# Fitting an antibody to the strands of a bacterial DUF4926 protein

How does an antibody grip a surface that mixes acidic, polar and oily side chains? The site on this bacterial DUF4926 domain-containing protein consists mostly of strands, where glutamates lie among threonines and valines. A binder has to cover the nonpolar patches while compensating the polar groups for any water they lose.

Target: MRFELYTDVTLACDLPEHRLRRGDIVKLVEHHVAPDGTEGYSIEVFTALGSTLTVTTVPANALEALRQDEVLCARML

Starting antibody Fv: VH: QITLKESGPTLVKPTQTLTLTCTFSGFSLSKSDIALSWIRQPPGKALEWLALINWYWFNRNNPSLKSRLTVTKDTSKNQVVLTMTNMDPVDTATYYCARLYQLRRFDYWGQGTLVTVSS VL: DIQMTQSPSSLSTSVGDRVTITCRASQGIRHVLAWYQQKPGKAPKLLIYEASKLHSGVASRFSGSGSGTDFTFTISSLQPEDVATYFCQQSFNGLITFGQGTKLEIK

All structures here were modelled, and each effect on binding came from a calculation rather than an experiment. A script made each candidate by mutating the template, the best design up to that point. Antibody residues carry a VH or VL label, and unlabelled residues belong to the target. Numbering runs sequentially along each chain.

## VL H31K

VL His31 grazed the target's Glu44 and Thr52. Set against the template, the lysine candidate was predicted to be worse and was dropped. It could not be placed reliably on the target, leaving the cause unclear.

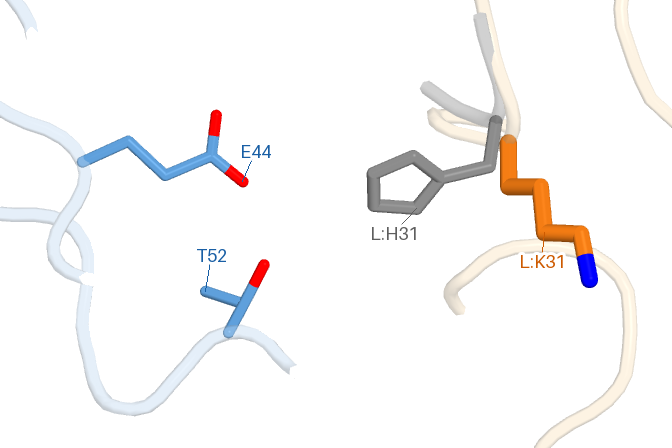
VL H31K near Glu44 and Thr52, with the old side chain gray, the new one orange and target residues blue. Each close-up shows one of several predicted models, with close polar atoms joined by dashes; some don't hold up in repeat predictions, and the text doesn't count them.

## VH D33E and Q102L, VL G94D

VH Asp33 rested against His18 and Thr56, VH Gln102 hydrogen-bonded to Thr54 and touched Val55, and VL Gly94 skimmed Glu30. This candidate was expected to bind more weakly than the template. No dependable pose emerged, though an acid beside Glu30 might have been repelled.

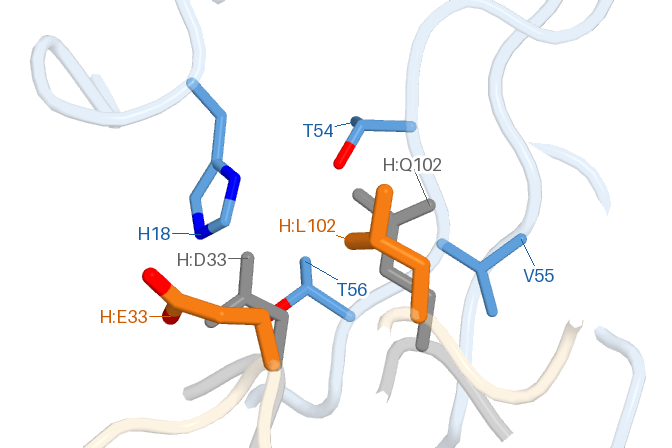
VH Q102L and D33E with target His18, Thr54, Val55 and Thr56.

## VH R105Y

VH Arg105, in CDR-H3, had no lasting contact with the target. In the model, the tyrosine candidate seemed to bind far more strongly, and it became the template.

The tyrosine made no lasting contact either. Elsewhere, VH Tyr56 gained contact with Ala34 and a hydrogen bond to Asp36, and VH Ser32 added a backbone hydrogen bond to Thr57, while VH Gln102 lost its bond to Thr54. The benefit was probably indirect, perhaps through how the loops settled.

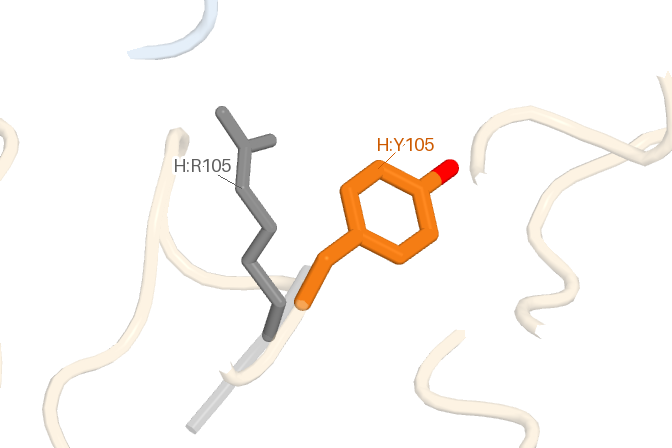
VH R105Y, with no target residue near enough to draw.

## VH F58N, VL R30K and K53N

VH Phe58 leaned on His32, VL Arg30 formed a salt bridge with Glu44, and VL Lys53 brushed Ser51 and Thr52. Together, the mutations seemed to hurt predicted binding badly. With no trustworthy pose, lost aromatic packing and an altered salt bridge remained only possible causes.

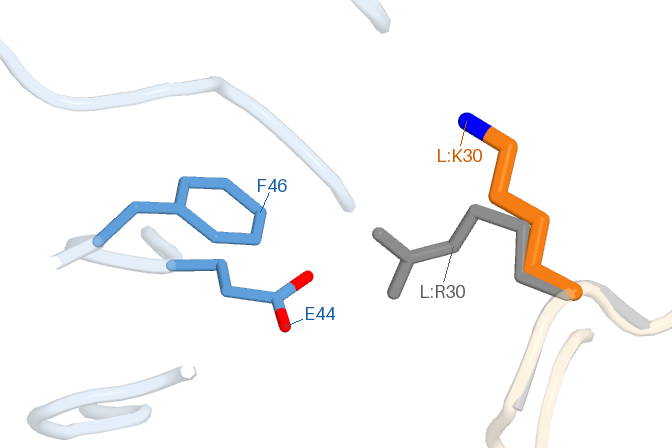
VL R30K laid onto the template's pose, with target Glu44 and Phe46.

## VH W57L and F58Y, VL K53H

VH Trp57, in CDR-H2, covered a broad patch including His32, Ala34, Gly40 and Pro59, and hydrogen-bonded to Thr57. VH Phe58 touched His32, and VL Lys53 skimmed Ser51 and Thr52. The calculation put this candidate below the template.

VH Tyr58 still met His32 and VL His53 had no steady partner, while VH Leu57 reached only Pro35. Leucine probably could not replace tryptophan's broad ring and hydrogen-bond donor, although it was not tested alone.

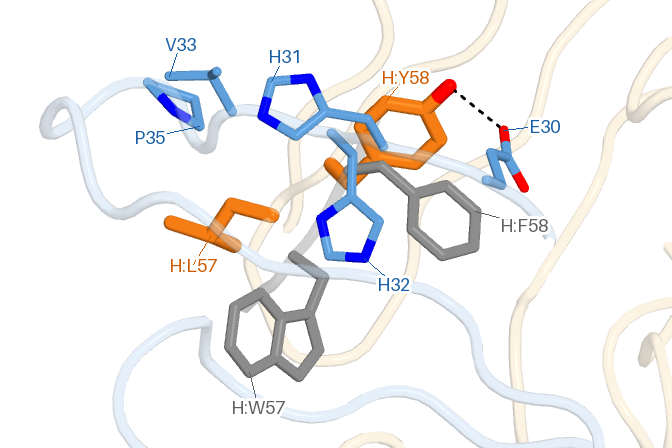
VH W57L and F58Y, with the old binder laid onto the new pose near target His32, Val33 and Pro35.

## VH Q102T

VH Gln102, in CDR-H3, hydrogen-bonded to the backbone of Leu53 and lay against Val55. The threonine candidate was expected to bind far more weakly than the template. It gave no reliable pose, but the shorter, branched side chain may have fitted poorly in this version of the antibody.

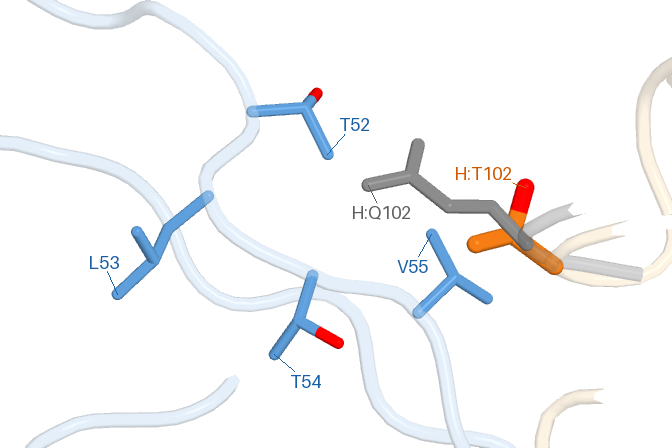
VH Q102T laid onto the template's pose, beside target Thr52 through Val55.

## VL K53N

VL Lys53, in CDR-L2, only brushed Ser51 and Thr52. With asparagine there, modelled binding seemed about as strong as before, and the template stayed. The new residue made no steady contact. This tolerance suggested that the earlier loss with VL K53N involved its companions, VH F58N or VL R30K.

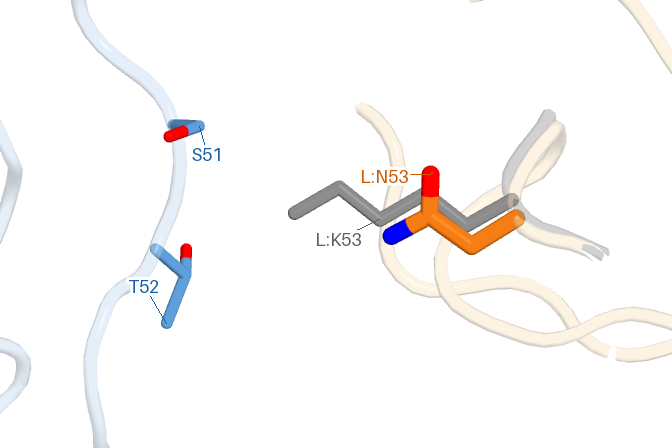
VL K53N beside target Ser51 and Thr52.

## VH Y56H, W57L and R104I

VH Tyr56 touched Ala34 and hydrogen-bonded to Asp36 and Thr38, VH Trp57 covered its broad patch, and VH Arg104 paired with Glu44 while touching Val55. These mutations seemed to do great harm to predicted binding. No pose was convincing, and giving up ring surface and a salt bridge together was plausibly too costly.

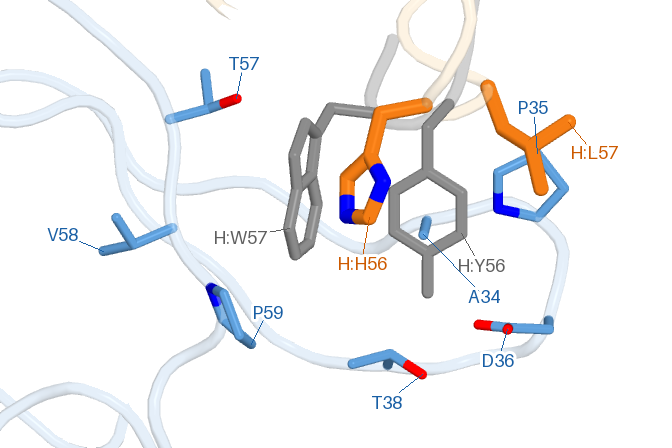
VH W57L and Y56H laid onto the template's pose, near target Ala34, Asp36, Thr38 and Thr57.

## VH Y56P, F58R and Q102S

VH Tyr56 engaged Ala34, Asp36 and Thr38, VH Phe58 met His32, and VH Gln102 reached Leu53 and Val55. Against the template, the computed result was far worse. The candidate could not be positioned with confidence. Proline may have distorted CDR-H2, but any of the mutations could have contributed.

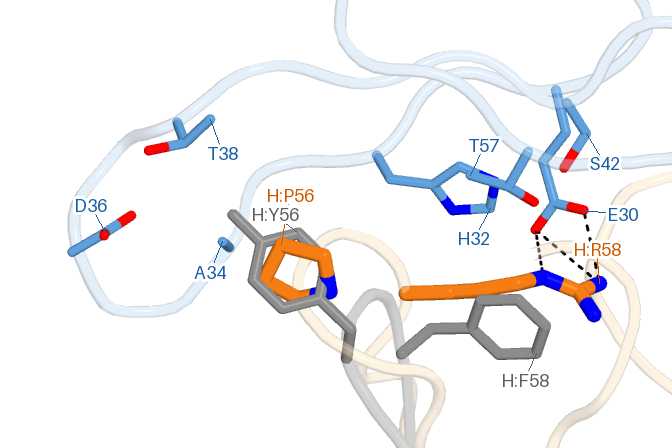
VH F58R and Y56P near target Glu30, His32, Ala34, Asp36 and Thr38.

## VH S32R and R60Q, VL G94R

VH Ser32, in CDR-H1, hydrogen-bonded to His18, Thr56 and Thr57. VH Arg60 formed a salt bridge with Glu30, which VL Gly94 scarcely reached. Weaker binding than the template's was expected for this candidate.

VH Arg32 paired with Glu17, and VL Arg94 took over the bridge to Glu30 as VH Gln60 fell away. However, hydrogen bonds from VH Tyr56, VH Trp57 and VH Gln102 were lost. The new charge pairs apparently did not repay the wider disruption.

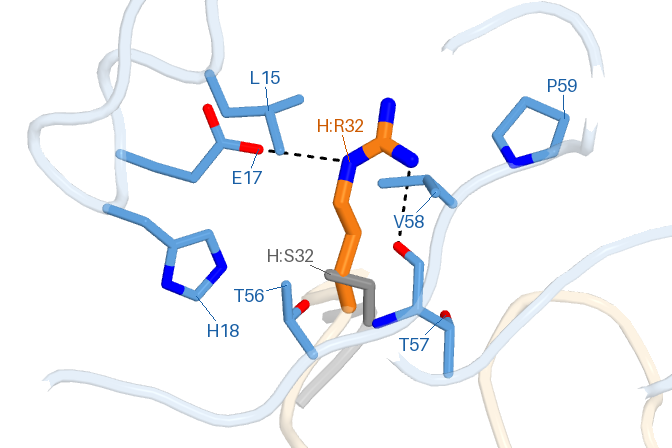
VH S32R near target Glu17, His18, Thr56 and Thr57.

## VH L103A

VH Leu103, in CDR-H3, sat against Thr56. The alanine candidate seemed, by calculation, to bind far less strongly than the template. Although no firm pose emerged, a lone methyl group was probably too small to cover the strand as leucine had.

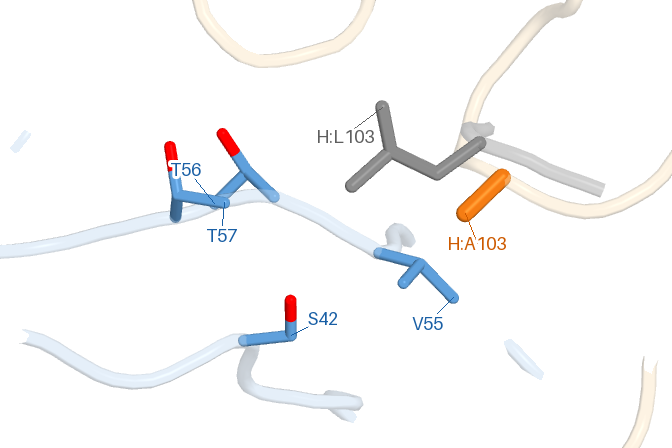
VH L103A laid onto the template's pose, with target Ser42, Val55, Thr56 and Thr57.

## VH K31R and W55F, VL H31K

Neither VH Lys31 nor VH Trp55 touched the target consistently, and VL His31 only grazed Thr52. The combination seemed to help predicted binding, and it became the template.

None of the new residues made steady contact. VL Glu50 and VL Lys53 gained contacts with Thr52, while VH Ser32 lost its bond to His18 and rearranged those to Thr57. These shifts did not clearly explain the gain, especially as VL H31K alone had been unfavorable earlier.

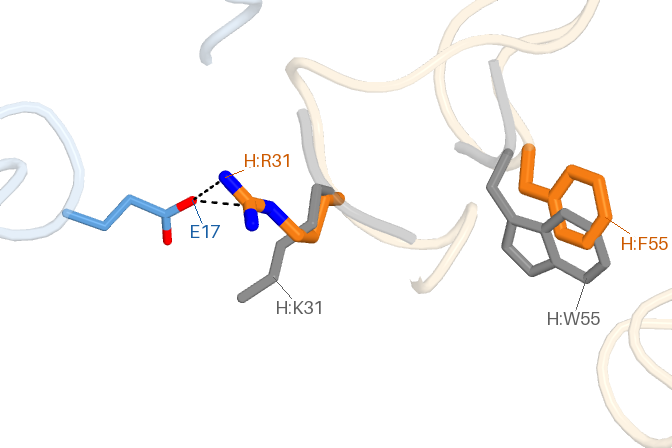
VH K31R and W55F with target Glu17.

## VL G94K

VL Gly94, in CDR-L3, lay at the fringe of Glu30. Lysine and the template's glycine came out equivalent in the prediction, so the mutation was not kept. The lysine rested against Glu30 without forming a salt bridge, which may explain why opposite charges brought no benefit.

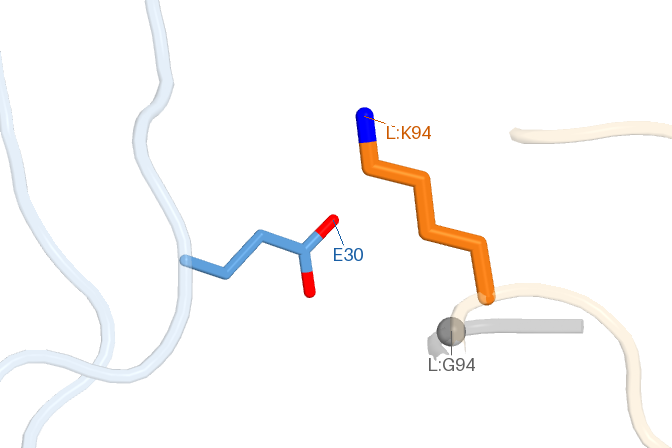
VL G94K beside target Glu30.

## VH Y101W, VL G94K

VH Tyr101, in CDR-H3, had no steady target partner, and VL Gly94 skimmed Glu30. This pair was expected to strengthen binding, and both mutations entered the template.

VL Lys94 again touched Glu30, and VH Ser32 regained backbone hydrogen bonds to Thr56 and Thr57. Because the lysine alone had been neutral, the gain pointed to VH Trp101, by itself or with the lysine. Lacking a steady target contact, it presumably acted indirectly.

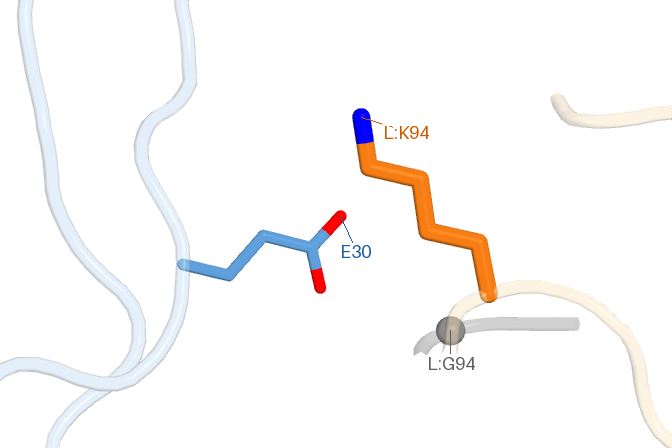
VL G94K with target Glu30.

## VH Y56F, VL R30T and E50A

VH Tyr56 hydrogen-bonded to Asp36 and Thr38, VL Arg30 paired with Glu44 and leaned on Phe46, and VL Glu50 bonded to the backbone of Thr52. Modelled binding seemed far weaker than the template's.

VH Phe56 merely grazed Thr57, neither new VL residue held a contact, and VH Trp57 lost its hydrogen bond. Removing so many polar interactions at once probably loosened the interface.

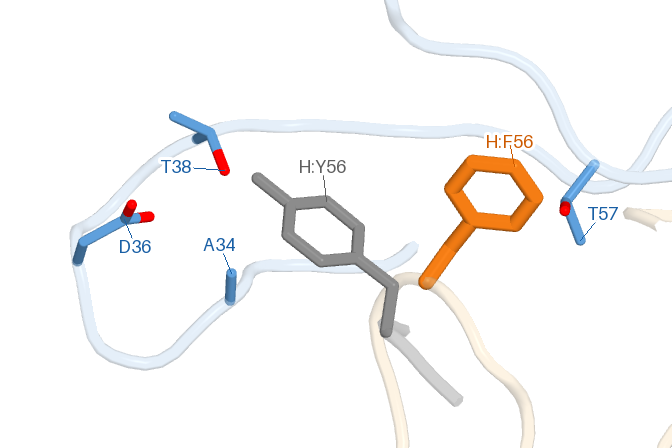
VH Y56F with target Ala34, Asp36, Thr38 and Thr57.

## VH Q102T

VH Gln102 still bonded to the backbone of Leu53 but no longer lay against Val55. This time, threonine seemed to do nothing to predicted binding, and the template stayed. It hydrogen-bonded to the backbone of Val55, perhaps an even trade. Its earlier cost apparently depended on the surrounding sequence.

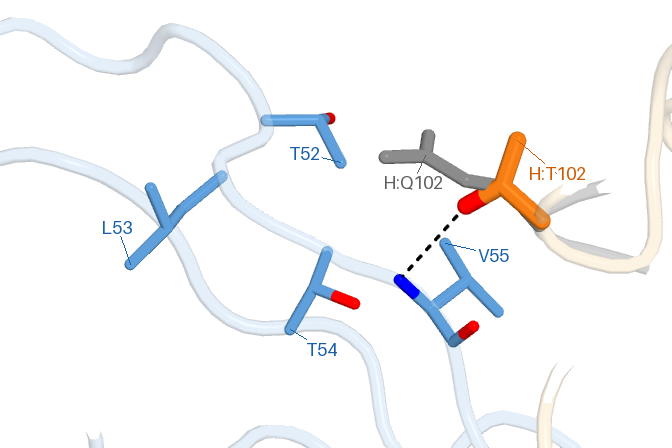
VH Q102T beside target Leu53, Thr54 and Val55.

## VH N54F and Q102T, VL H55Y

VH Asn54 and VL His55 had no steady target contacts, while VH Gln102 bonded to the backbone of Leu53. Compared with the template, this candidate was predicted to be better and was kept.

VH Phe54 settled against His32, VH Thr102 brushed Val55, and VL Tyr55 found no regular partner. VH Trp57 and VH Phe58 both gained contact with Val33, the latter adding a backbone-to-backbone hydrogen bond. This closer fit to the strand may have outweighed the loss of VH Tyr56's hydrogen bonds, though no single mutation could be credited.

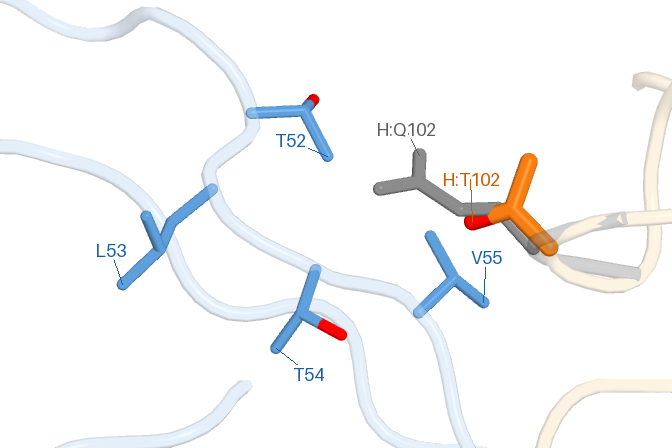
VH Q102T with target Thr52 through Val55.

## What the predictions favored

That candidate was the best overall, with a confidently modelled interface and far better predicted binding than the start. It carried VH K31R, N54F, W55F, Y101W, Q102T and R105Y, plus VL H31K, H55Y and G94K.

Final design: VH: QITLKESGPTLVKPTQTLTLTCTFSGFSLSRSDIALSWIRQPPGKALEWLALIFFYWFNRNNPSLKSRLTVTKDTSKNQVVLTMTNMDPVDTATYYCARLWTLRYFDYWGQGTLVTVSS VL: DIQMTQSPSSLSTSVGDRVTITCRASQGIRKVLAWYQQKPGKAPKLLIYEASKLYSGVASRFSGSGSGTDFTFTISSLQPEDVATYFCQQSFNKLITFGQGTKLEIK

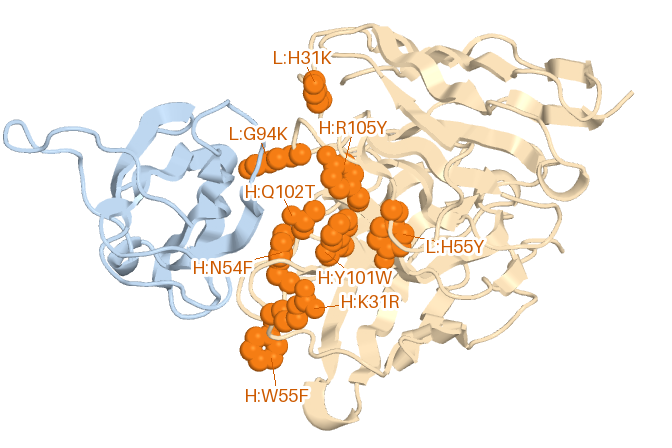
The final complex, with the target pale blue, the binder pale orange and side chains that differ from the start as orange spheres.

The predictions favored aromatic rings over the strands: VH Trp57 across the patch around Ala34 and Thr57, VH Phe54 on His32, and VH Phe58 along Val33 to Pro35. They also favored a small polar VH Ser32 bonding to His18, Thr56 and Thr57, with VH Asp33 alongside and a bulky, nonpolar VH Leu103 covering Val55 to Thr57. Arginines answered the acids, with VH Arg60 at Glu30 and both VH Arg104 and VL Arg30 at Glu44. Tyrosine at VH 105 and tryptophan at VH 101 appeared to help without steady target contact.

The predictions disfavored trimming VH Leu103, as well as combinations that replaced VH Trp57 or those salt-bridging arginines. Adding positive charge near an acid was not enough by itself, and the cost of a mutation such as VH Q102T depended on the template that received it.